# Designing a minibinder for a Proteus tail fiber assembly protein

The target is a tail fiber assembly protein from Proteus: MRLYLNQITGEVHGFEADQQYLIDDKFRPLTEIEEYQHLNPPMTQNDAILQKKRLLKLASDEMAPLQDAIDLDKATNEEIKKLENWKSYRVMLNRIEVALAPDIEWPEKPE

The starting minibinder: NKEKKELKKILKLLKFLLKIFKEFYKEVKDKNKELSDMSIKLISKFNIAIFVLKRFIKFDENSPGYFVEYDFLLKELFEVRKDVIKLIKEFIKQ

Backbone model:
């Protein structure tokens, strides 16, 4: 699929290679930069709020069984290390300022 | 996973509907300019929605861009629905 500007309406259109018969003189192809910008809208503050909430829940869900294992003196060294990594991740998430969207540096999720 | 399986079914439905509206275009292209122009725009919206849905199916739900991608998909699907309704209304007026 390639993107085109309808120069009369100002609307963006998408056509496949086998759809050239739909393209006439009112269409110009978008540049690579214009196409990227159209297909990759910037993160909004609301998007960042939802993503932060989702990742905090993920971190808490990953931590809960690891903490249970530690509380019961059943944790392996691998589980202890994994919990420390998830704790560090959650600390970084909580410090994210969603109002800075789209200019947010998201921490890398632990493995 | 169940969610990706359902999204793939939606993808198949969109591709099927696109085929139908391509055939509609062929029927109206030499007969009605308004319906022709609306059909070209609708085919374009299906192409974009299909592209965005294919990309979303592969998108990691835990990546930072998940909700950006989700919102973009919903916007494109709503645009398709809106233009289908406009086309049907115009066709009924004919």
């Amino acid at each position: 699929m390639r993107l085109y500007l309808n120069q009369i309406t100002g609307e963006v259109h998408g056509f496949e290679a086998d759809q050239q018969y739909l393209i006439d003189d009112k269409f110009r192809p978008l540049t690579e930069i214009e196409e990227y910008q159209h297909l990759n809208p910037p993160m909004t503050q609301n998007d960042a709020i939802l993503q932060k909430k989702r990742l905090l829940k993920l971190a808490s869900d990953e931590m809960a069984p690891l903490q249970d294992a530690i509380d019961l003196d059943k944790a392996t060294n691998e589980e202890i290390k994994k919990l420390e990594n998830w704790k560090s991740y959650r600390v970084m998430l909580n410090r994210i300022e969603v109002a800075l969207a789209p200019d947010i540096e998201w921490p890398e999720k632990p493995e | 996973n169940k969610e990706k399986k359902e999204l793939k079914k939606i993808l198949k439905l969109l591709k099927f509907l696109l085929k139908i509206f391509k055939e509609f275009y062929k029927e109206v292209k030499d007969k009605n300019k308004e319906l022709s122009d609306m059909s070209i725009k609708l085919i374009s919206k299906f192409n974009i929605a299909i592209f965005v849905l294919k990309r979303f199916i592969k998108f990691d739900e835990n990546s930072p861009g998940y909700f950006v991608e989700y919102d973009f998909l919903l916007k494109e699907l709503f645009e398709v629905r809106k233009d289908v309704i406009k086309l049907i209304k115009e066709f009924i007026k004919q």

Every structure and binding outcome here comes from prediction, and nothing has been measured.

## 1. K41R

K41R is likely a wash against the template, meaning the best design so far. On the binder's second helix, arginine keeps lysine's salt bridge to target E11 and adds packing on H13. Either positive side chain seems adequate, so the template stays.

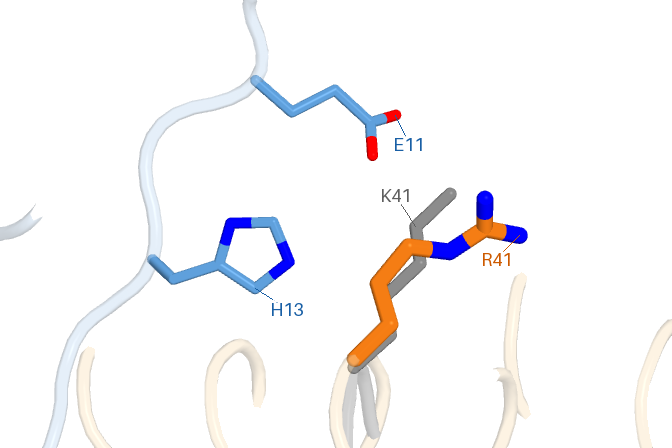
K41R beside target E11 and H13, with the old side chain gray, the new one orange and target residues blue. Dashes in these pictures mark polar contacts in a single prediction; the text counts only contacts that most of the models share.

## 2. I48M, S63D, Y66F

This variant is predicted to bind about as strongly as the template. Methionine at 48 still covers target M1 and L3, trading G14 for L39. Loop position 63 hydrogen-bonds to target Q51 through its backbone, which aspartate can also do, and either ring at 66 only grazes the target. None is kept.

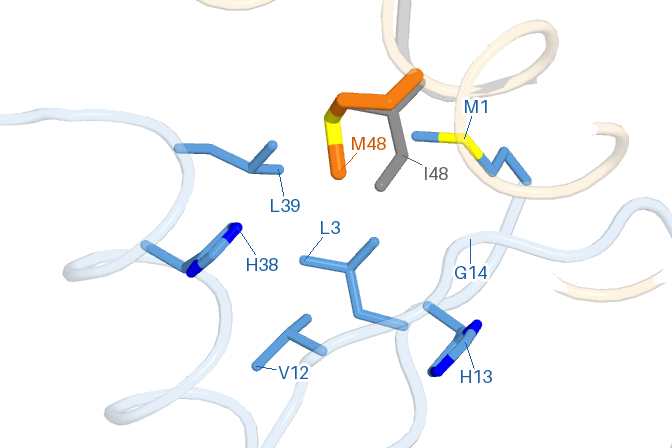
I48M among target M1, L3, G14 and L39.

## 3. Y25I, N47K, F67W

Our model estimates that these swaps sharply diminish binding. Binder N47 hydrogen-bonds to target Q19 and the G14 backbone, whereas lysine pairs with E16 instead. Isoleucine at 25 gives up the tyrosine's packing on target Y21 and L22, and tryptophan at 67 retains only R54, losing D47, L50 and Q51. Any of these could contribute, and all are dropped.

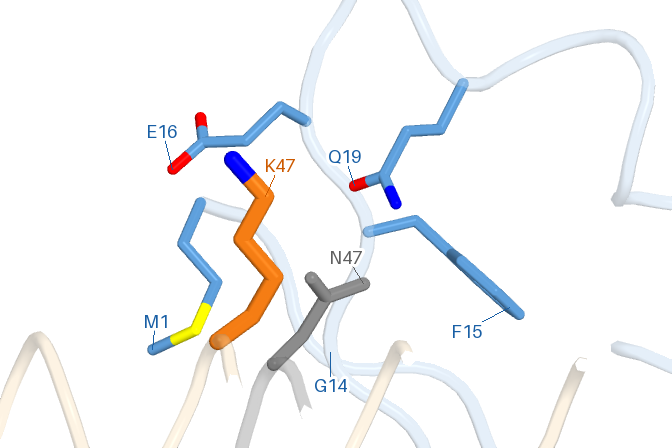
N47K with target G14, E16 and Q19.

## 4. E61M, N62D, F72R

This combination is likely a setback. Methionine at 61 loses the salt bridge to target R54, while aspartate at 62 gains one to K109 but leaves L58. On the third helix, arginine at 72 hydrogen-bonds to the backbone of target H38 and L39 but loses P41. The new polar contacts may not repay the lost packing, and the template stays.

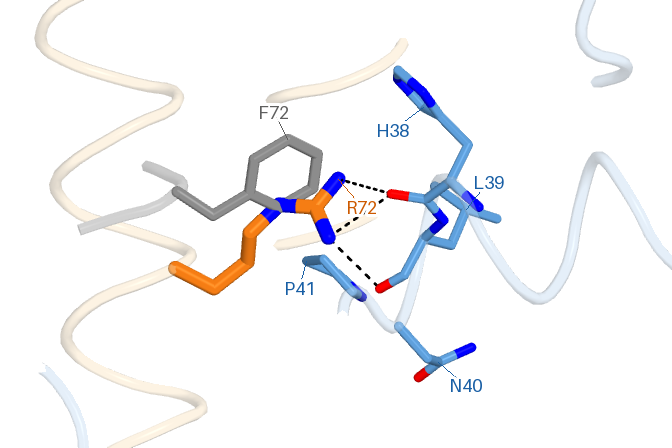
F72R near target H38, L39 and P41.

## 5. K41S, Y66F, F67N

This variant seems, by prediction, to bind about as well as the template. Serine at 41 loses the salt bridge to target E11, but binder K45 picks it up, which may compensate. Asparagine at 67 stays against target D47 and L50 and hydrogen-bonds to the Q51 backbone, while binder F66 takes over R54. Position 67 evidently can do without a ring, though nothing is carried forward.

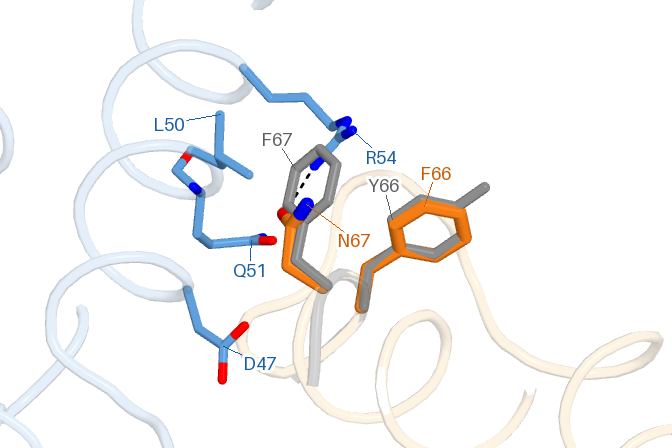
F67N and Y66F against target D47, L50, Q51 and R54.

## 6. R55N, N62K, F72W

Our model estimates a large drop in binding for this set. The shorter asparagine at 55 loses arginine's hydrogen bond to the target L39 backbone. Lysine at 62 leaves L58 and only brushes the like-charged K109, and tryptophan at 72 keeps L39 but loses P41. With several regions disturbed, no single swap can be blamed, and all are discarded.

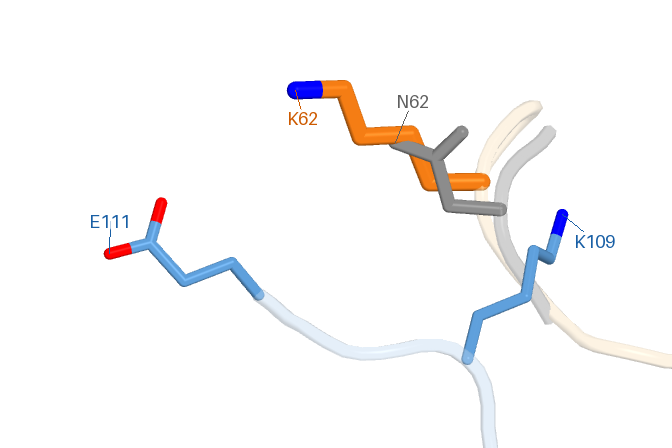
N62K near target K109 and E111, with the old binder overlaid on the new pose.

## 7. I40T

I40T is likely neutral. Threonine is branched like isoleucine and rests on the same target residues, F15 and L22. The smaller, more polar side chain appears sufficient but brings no gain, so I40 stays.

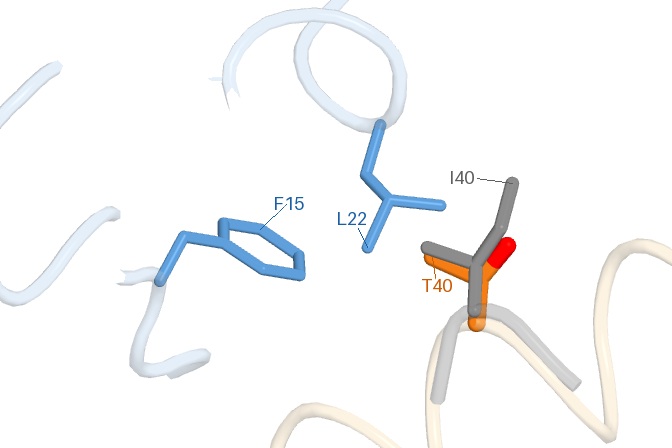
I40T against target F15 and L22.

## 8. D71R

The D71R variant is expected to bind more strongly than the template. The original aspartate, on the third helix, sits close to another negative charge, target D47. Arginine turns that likely repulsion into a salt bridge and also hydrogen-bonds to the target P42 backbone. This lone swap earns the credit, and the variant becomes the template.

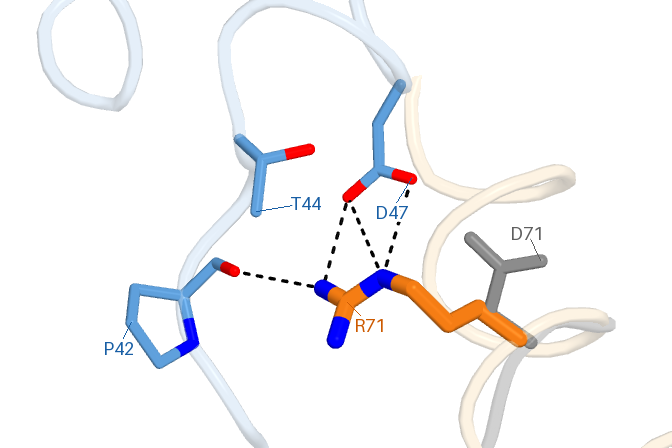
D71R with target P42, T44 and D47.

## 9. N62Y

Our model estimates that N62Y leaves binding about unchanged. Asparagine touches target L58 and K109, and the larger tyrosine also reaches L55 and W86. Next door, however, binder E61 loses its backbone hydrogen bond and packing with target R54, possibly offsetting the gain. The swap is not adopted here.

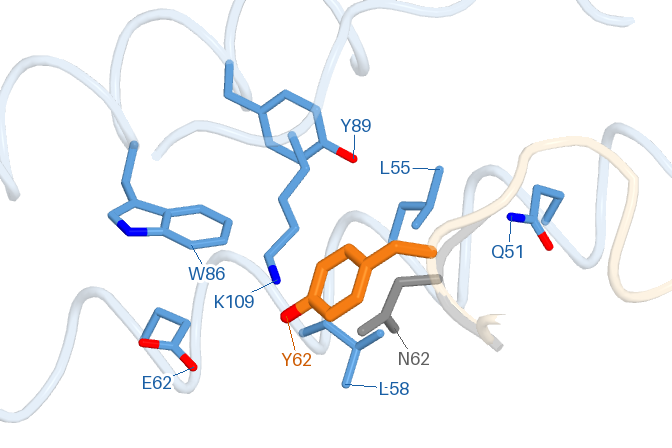
N62Y among target L55, L58, W86 and K109.

## 10. N62Y, F67V, F72L

This trio is likely an improvement. Tyrosine at 62 adds target W86 to L58 and K109. Valine at 67 keeps D47, L50 and Q51 but releases R54, and leucine at 72 keeps L39 but releases P41. Since N62Y alone was neutral, the smaller third-helix side chains may let the binder seat better, although the contacts don't establish that. All three enter the template.

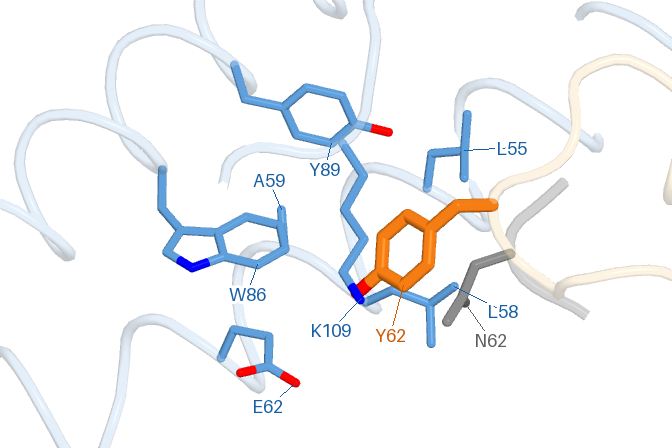
N62Y with target L58, W86 and K109.

## 11. S44G, F59M, S63A

Predicted binding for this variant is about level with the template. Glycine at 44 gives up serine's hydrogen bond to target H13 and its packing on H13 through F15, but forms a backbone hydrogen bond with G14. Neither residue at 59 makes lasting contact, and alanine at 63 preserves the backbone bond to target Q51. The template stays.

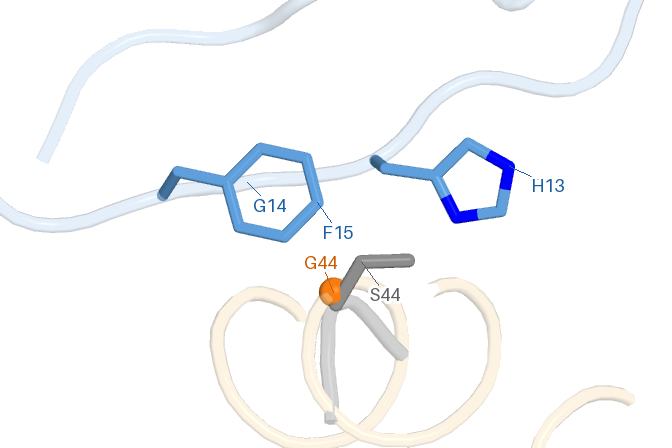
S44G beside target H13, G14 and F15.

## 12. S44G, F56M, G65K

Our model estimates that these swaps weaken binding. Glycine at 44 behaves as before, and positions 56 and 65 have no lasting target contact before or after, so direct contacts explain little. Replacing the flexible G65 might strain the loop, as binder P64 loses its backbone bond to target Q51, but that is a guess. None is kept.

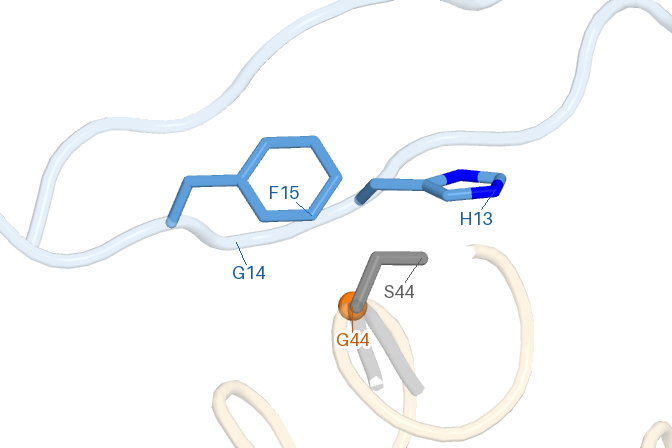
S44G along the target strand at H13, G14 and F15.

## 13. Y62N

Y62N is likely a step backward. Asparagine still touches target L58 and K109 but loses W86, and binder E61 comes off L58. This reversal isolates the tyrosine: it helps alongside V67 and L72, though it made little difference alongside the two phenylalanines. Its value seems to depend on context, and Y62 stays.

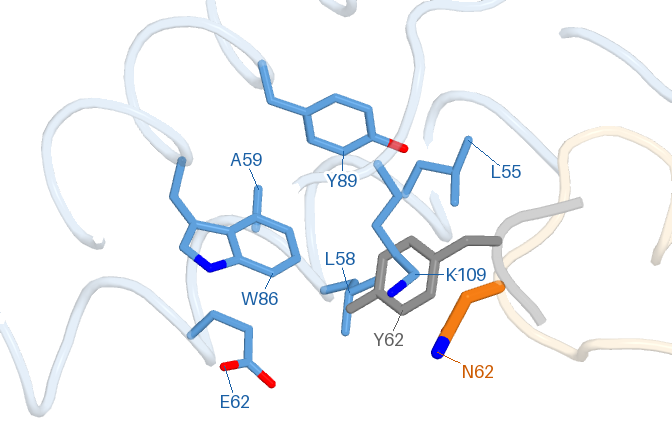
Y62N near target L58, W86 and K109.

## 14. S44D, F51N, L72R

This variant is predicted to bind far less strongly than the template. Aspartate at 44 still hydrogen-bonds to target H13 but leaves F15. Asparagine at 51 keeps M1 and loses L39, as does not happen with the larger phenylalanine, while arginine at 72 trades L39 for hydrogen bonds to H38. Uncovering the hydrophobic L39 is a plausible cost, and all three swaps are dropped.

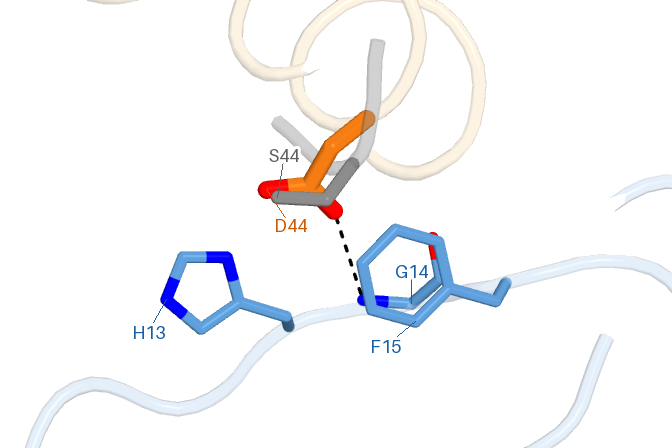
S44D against target H13, G14 and F15.

## 15. Y25E, E61K, E76M

Our model estimates no real change in binding from this set. Glutamate at 25 keeps target L22 while losing Y21. Lysine at 61 retains the backbone bond to target R54 and the packing on L58, suggesting that charge matters little there in this template. Position 76 merely loses a glancing touch with target H38. The template stays.

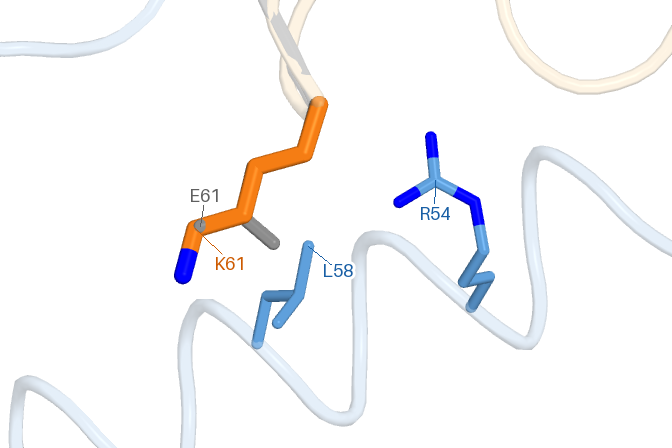
E61K beside target R54 and L58.

## 16. K41H, N47Y, Y62M

This combination is likely a major setback. Histidine at 41 replaces the salt bridge to target E11 with a hydrogen bond. Methionine at 62 spreads further, onto target L55 and Y89. Tyrosine at 47 still bonds to Q19 but loses M1 and the G14 backbone. That echoes the N47K variant and makes position 47 a suspect, though it is never changed alone. None is kept.

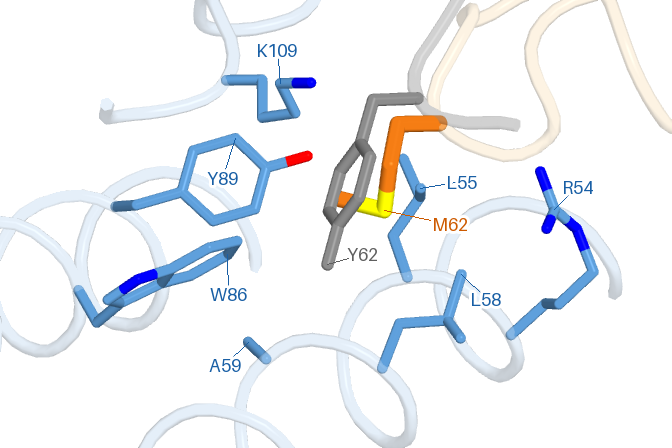
Y62M among target L55, L58, W86, Y89 and K109.

## What the predictions favor

The best design is variant 10, which carries N62Y, F67V, D71R and F72L and is predicted to bind better than the start, with a confidently modelled interface: NKEKKELKKILKLLKFLLKIFKEFYKEVKDKNKELSDMSIKLISKFNIAIFVLKRFIKFDEYSPGYVVEYRLLLKELFEVRKDVIKLIKEFIKQ

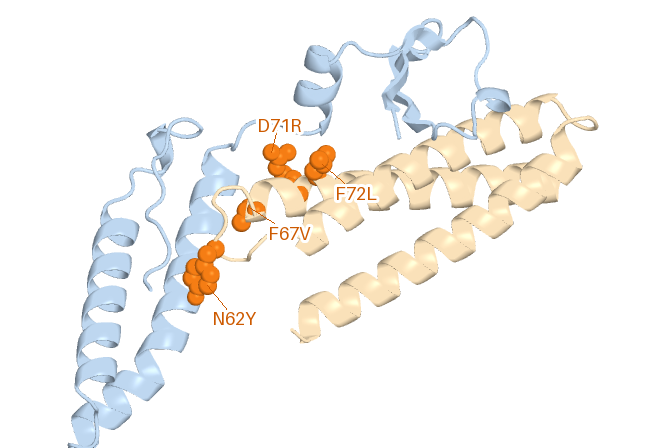
The final complex, with the target pale blue, the binder pale orange and side chains that differ from the start as orange spheres.

Along the target's N-terminal strands, the predictions favor a second helix with N47 bonding to target G14 and Q19, a small residue at 44, and hydrophobic side chains at 48 and 51 over target M1, L3 and L39. Binder R55 adds a bond to the L39 backbone. Positions 25, 40 and 41 appear more forgiving.

On the target's helical side, the clearest preference is arginine at binder 71, opposite target D47. Tyrosine at 62, against target L58, W86 and K109, is favored together with the compact hydrophobic V67 and L72. Binder positions 61 and 63 bond through their backbones and tolerate different side chains.

The predictions argue against a negative charge facing target D47. More tentatively, since these swaps come only in groups, they disfavor long or bulky replacements for N47, polar residues at 51 and 72, tryptophan at 67 or 72, and shortening R55.